The target was an ASCH domain-containing protein from Candidatus Levybacteria. Its binding site combined a histidine-bearing strand with neighbouring helices and loops rich in aromatic and polar side chains.

Target sequence: MHYLLHLPERPFRSIKKGTKKAEGRVFRNTTPYHEMKSGDTITFVNEDTEEKMDVDVLFVHHYPDARKMLVVEGVENISSYGGTIEESIKRYNSFTNYKENIPKYGIYAIGVKPIVKK

The starting design, a 68-residue minibinder with two helices at the interface: SKMTLEEALKRAASYIEFHFEQLERIAKLNGGKLTDEDIEEAAKFIVNFARDSLKSVAGEIEDDEDEQ

Folding the sequences together gives this model.
Amino acid sequence: MHYLLHLPERPFRSIKKGTKKAEGRVFRNTTPYHEMKSGDTITFVNEDTEEKMDVDVLFVHHYPDARKMLVVEGVENISSYGGTIEESIKRYNSFTNYKENIPKYGIYAIGVKPIVKK
Amino acid sequence: SKMTLEEALKRAASYIEFHFEQLERIAKLNGGKLTDEDIEEAAKFIVNFARDSLKSVAGEIEDDEDEQ
């Protein structure tokens, strides 16, 4: 399967550099993340520059809240902003839909790796 | 955008399968053990997903959208 997702420049660049290894997402009807599987691909579109990047999906993990996701996956693997787990939790909850929807559906960690052209 | 009953069934089935796979992963992380809390949380998410999918079929809630 192949998916199209959008990212701001900072997380986009961090995935491209390889420092951010997973993307955190809350469920949406337009992208049912539980259907993504290892071996699927994503095209990320940079919201700020329109640059595109193809990545492999390595895994999809589900967690009941952002703290559990950050602890198990590792803040350094998910966050493109650095800082503490507490700062990252606050950032996730600052997204209006995330604060309300994480208790309802949980949160997904999508493992990603840029596809290297040959 | 209105979800059909057939679409809701397919999504619910794959959602249940996904959560069973996640419980297997959690057990591996916890020495082969599942806690009652792990089981109840998975059950809660499955019920919430199925209920909201059926409400969407019935037209009682609208899907999230418009970020494409």

All structures and contacts came from computer models, and the effects on binding were predicted from them rather than measured. Each trial altered the incumbent, the best design up to that point. Residues belong to the binder unless labelled as the target's.

## Trial 1: M3→Y + F45→I

M3, in a loop, grazed target N29, while F45 in helix 2 lay against target H62, P64, K104, Y105 and G106. The predicted effect on binding was essentially nil, and the incumbent stayed. Y3 hydrogen-bonded to the backbone of target N29, and I45 retained target H62, P64 and Y105. A gain may have offset a loss.

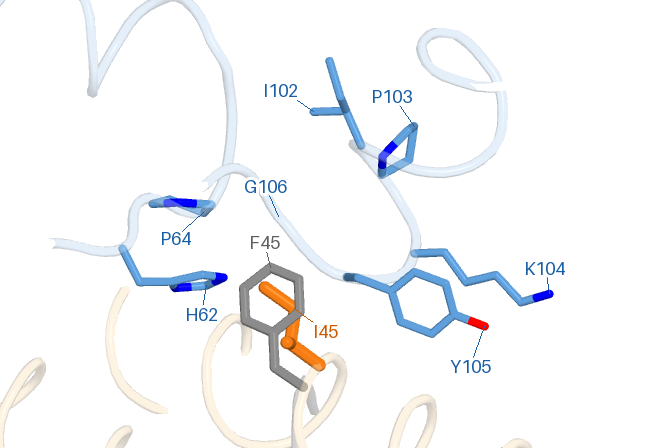
F45→I beside target H62, P64 and Y105, with the old side chain gray, the new one orange and target residues blue. Only one of the repeated predictions is pictured each time, with dashes for its possible hydrogen bonds; the description keeps to bonds found in a majority of the models.

## Trial 2: D52→Y

D52, in helix 2, formed a salt bridge with target K104 and a hydrogen bond with target Y105. With this substitution, binding was predicted to be far better, and the variant became the incumbent. Y52 rested against target F27 and N29, while N48 gained packing with target Y105. Burying an aromatic ring was probably worth more than polar bonds that compete with water.

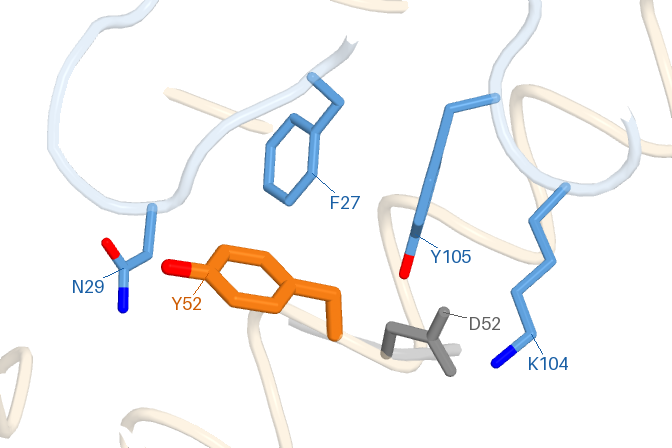
D52→Y among target F27, N29, K104 and Y105.

## Trial 3: R25→A + Q68→N

R25, in helix 1, leaned on target H61; Q68, in the tail, had no lasting partner. Judged against the incumbent, the variant's modelled hold was far looser. A25 lost contact, N68 brushed target H6, and Q22 lost its contacts with target V60 and H61. The long arginine may have steadied helix 1 along the strand, though neither substitution was tested alone.

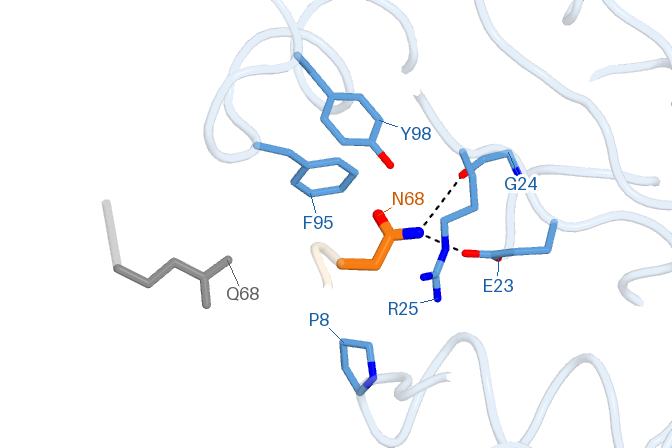
Q68→N near target E23, R25 and Y98, with the old binder overlaid on the new pose.

## Trial 4: F45→A

F45 covered the patch around target H62, P64 and Y105. After truncation to alanine, predicted affinity was far lower. A45 reached only target Y105, suggesting that a methyl group left too much of the patch uncovered.

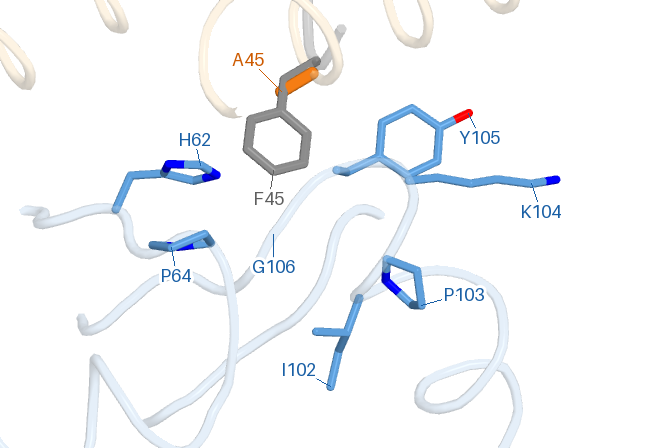
F45→A beside target H62, P64 and Y105.

## Trial 5: H19→L + S56→L

H19, in helix 1, sat against target H62, while S56, in helix 2, made no consistent contact. The pair improved predicted binding and was carried forward. L19 still met target H62, L56 grazed target N29, and R11 exchanged target P32 and E35 for hydrogen bonds to target N29. Closer engagement of that loop may have helped, but neither leucine could be credited alone.

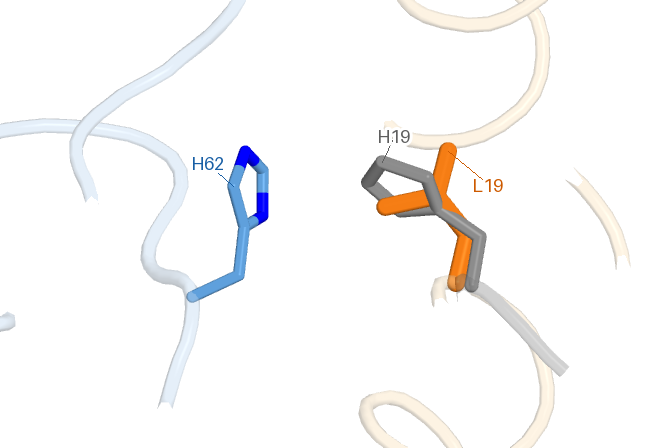
H19→L beside target H62.

## Trial 6: F49→V

F49, in helix 2, nestled against target F27 and H34. With valine there, binding was expected to be far poorer. The variant could not be placed reliably on the target, so its contacts were unknown. Valine was probably too short to bridge the two rings.

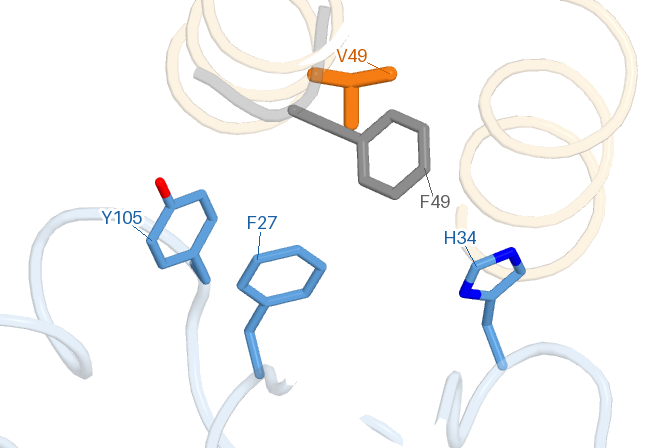
F49→V near target F27, H34 and Y105, with the variant overlaid on the earlier pose.

## Trial 7: E41→L + D64→E

E41, in helix 2, touched target P64; D64, in the tail, lay against target R28 and N29 and bonded to the backbone of target N29 and T30. The variant's computed hold was neither firmer nor looser, so the incumbent stayed. L41 kept the proline contact, and E64 kept only a bond to target T30. New packing between I26 and target Y63 may have compensated.

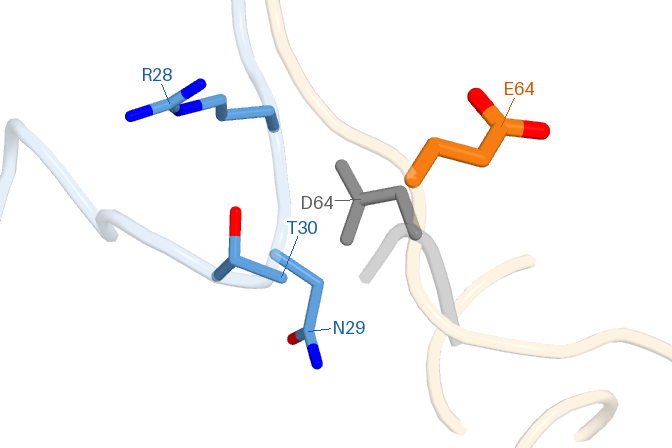
D64→E beside target R28, N29 and T30.

## Trial 8: R11→E + F45→Y

R11, in helix 1, hydrogen-bonded to target N29, and F45 occupied the patch beside target P64. After both substitutions, predicted affinity was far lower. E11 lost those bonds and approached target E35, while Y45 and E41 both lost target P64. Charge repulsion, a poorly accommodated hydroxyl, or both could have been responsible.

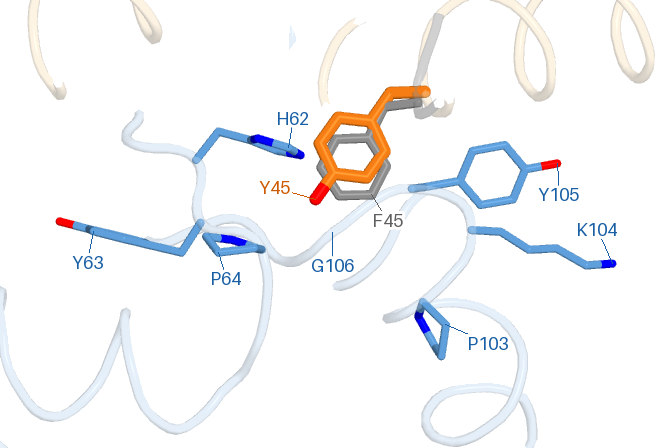
F45→Y beside target H62, P64 and Y105.

## Trial 9: S14→A + Q22→H

In helix 1, S14 skimmed target H34 and E35, while Q22 bonded to the backbone of target V60 and H62 and lay against target H61 and H62. The pair reduced predicted binding. A14 remained peripheral, and H22 kept only target H62. Glutamine's amide can donate and accept hydrogen bonds along a strand edge, with a geometry that histidine probably could not match.

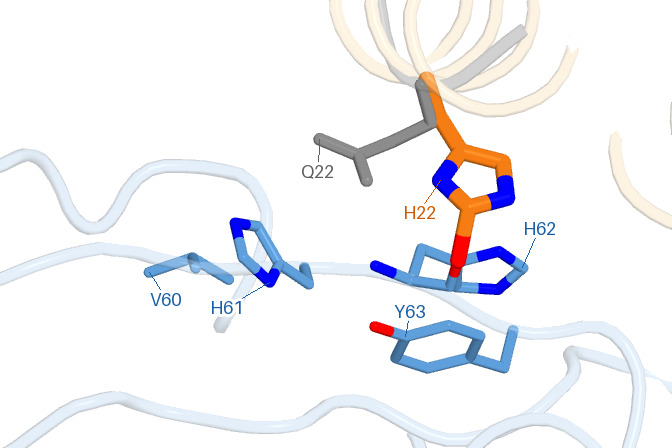
Q22→H along target V60, H61, H62 and Y63.

## Trial 10: S14→N

S14 made only glancing contact with target H34 and E35. With asparagine there, binding was expected to be comparable, and serine was retained. N14 merely brushed target H34, suggesting that this position contributed little.

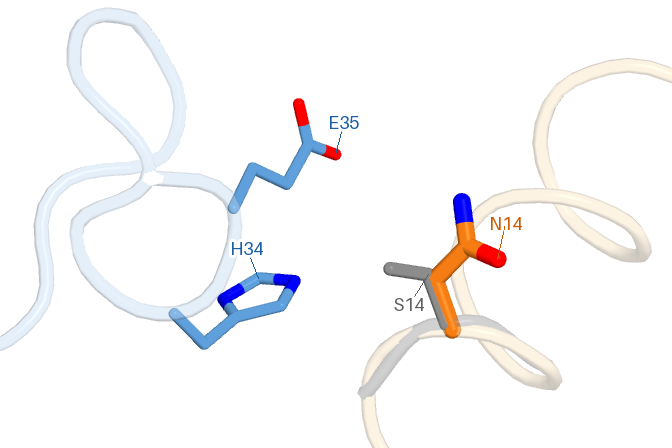
S14→N beside target H34 and E35.

## Trial 11: L19→Q + E41→N

L19 rested on target H62, and E41 on target P64. Judged against the incumbent, the variant's predicted hold was firmer, and it took over. Q19 hydrogen-bonded to target H62, while N41 preserved the proline contact. The new bond was a plausible cause, although the substitutions were not separated.

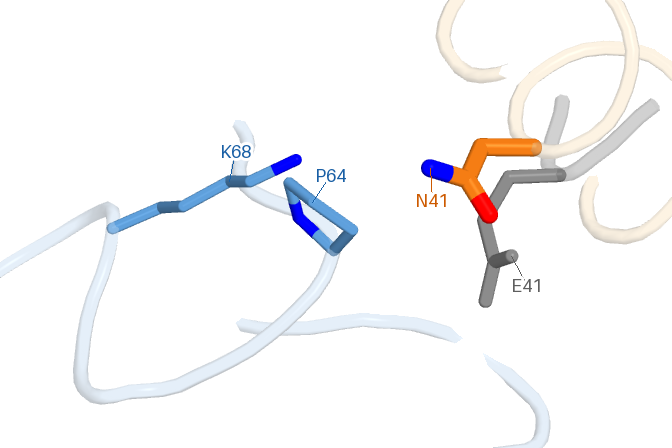
E41→N near target P64 and K68.

## Trial 12: Y52→D + E67→D

Y52 lay against target F27 and N29, and the tail's E67 against target H6. After these substitutions, computed affinity was far lower. D52 hydrogen-bonded to target Y105, and D67 had no stable partner. Given trial 2, losing the aromatic ring probably explained much of the drop.

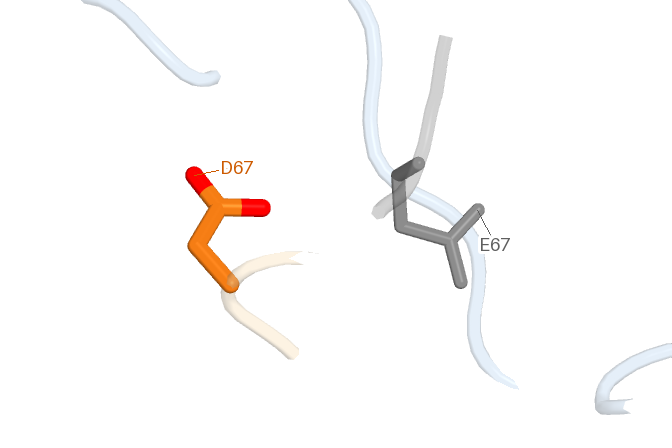
E67→D with the old binder overlaid on the new pose and no target residue near enough to draw.

## Trial 13: D66→N + Q68→D

In the tail, D66 made a backbone hydrogen bond to target R28, and Q68 touched target R25. The pair did essentially nothing to predicted binding and was not kept. N66 disengaged, while D68 formed a salt bridge with target R28, perhaps an even exchange.

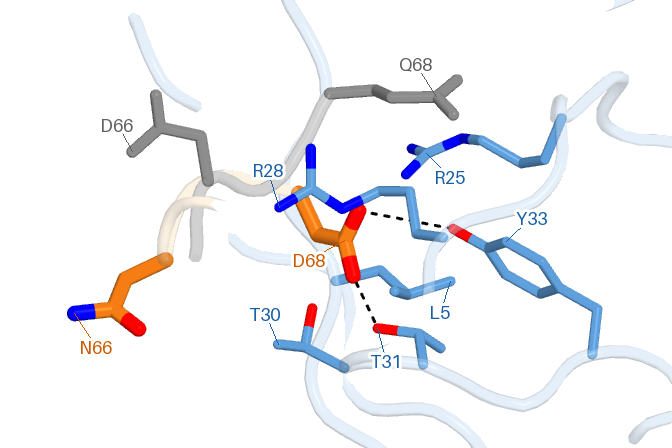
D66→N + Q68→D near target R25, R28 and Y33, with the old binder overlaid on the new pose.

## Trial 14: E21→D + E65→N

E21, in helix 1, grazed target K37, and the tail's E65 grazed target R28 and T30. With both replaced, modelled binding was comparable, leaving the incumbent in place. D21 lost its faint contact and N65 kept similar ones, so little was apparently at stake.

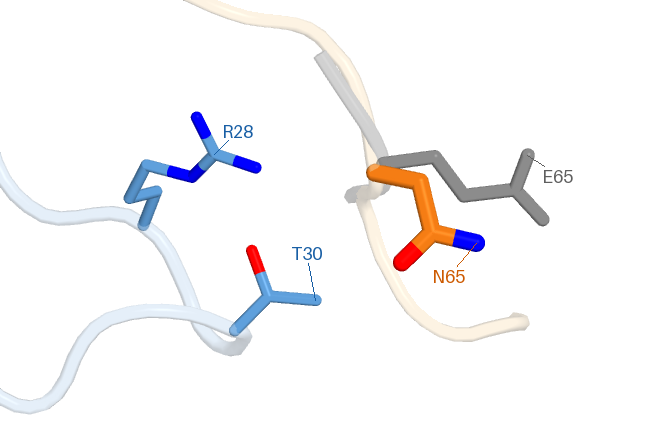
E65→N beside target R28 and T30.

## Trial 15: Y52→D + L56→R

Y52 covered target F27 and N29, while L56 just reached the latter. The variant's predicted hold was looser than the incumbent's. D52 regained its bonds to target K104 and Y105, and R56 settled against target N29. These contacts seemingly could not replace the tyrosine's packing.

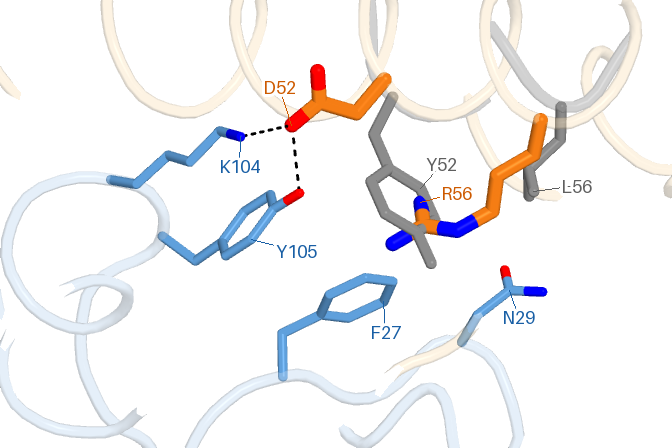
Y52→D + L56→R among target F27, N29, K104 and Y105.

## Trial 16: F45→S + Y52→D

F45 spanned the patch around target H62, P64 and Y105, and Y52 met target F27 and N29. After both were replaced, expected affinity was far lower. S45 scarcely reached its patch, while D52 bonded to target K104 and Y105. As trials 2 and 4 suggested, both missing rings probably mattered.

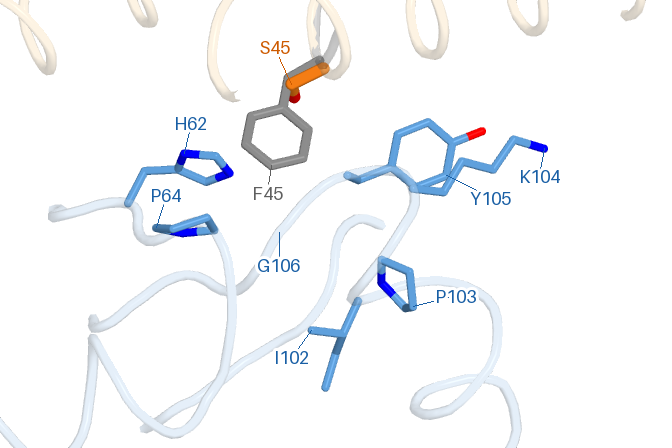
F45→S beside target H62, P64 and Y105.

## Trial 17: N41→I

N41 sat against target P64. Isoleucine reduced predicted binding relative to the incumbent. I41 still met that proline, and E67 even gained contacts with target R28 and Y33, so the contacts did not explain the result.

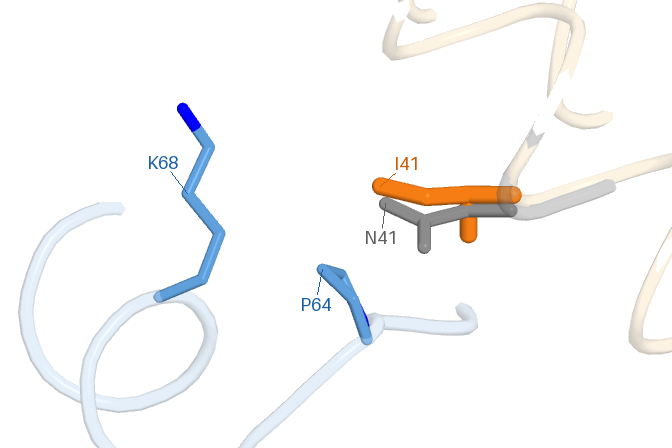
N41→I near target P64 and K68.

## What the target favored

The best design came from trial 11: SKMTLEEALKRAASYIEFQFEQLERIAKLNGGKLTDEDIENAAKFIVNFARYSLKLVAGEIEDDEDEQ

It differed from the start by H19→Q + E41→N + D52→Y + S56→L, and was predicted to bind far better, with a confidently modelled interface.

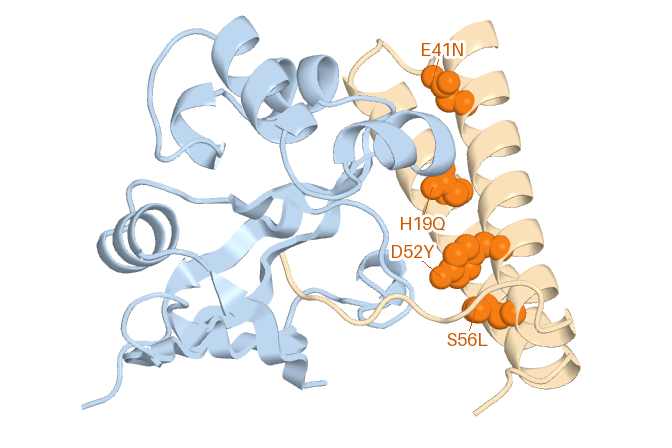
The final complex, with the target pale blue, the binder pale orange and side chains differing from the start as orange spheres.

The predictions favored aromatic side chains along helix 2: F45 on the patch around target H62, P64 and Y105, F49 against target F27 and H34, and Y52 against target F27 and N29. On helix 1 they favored long polar side chains, though the evidence came from paired substitutions: R11 at target N29, Q19 at target H62, Q22 along the strand's backbone and R25 at target H61. Y15 and F18 also lay against target H34 but were never varied. Position 14 and several tail positions tolerated change.

The models argued against small side chains at 45 and 49, aspartate at 52 despite its possible salt bridge, and isoleucine in place of N41. Less certainly, they also disfavored an acidic residue at 11, close to target E35.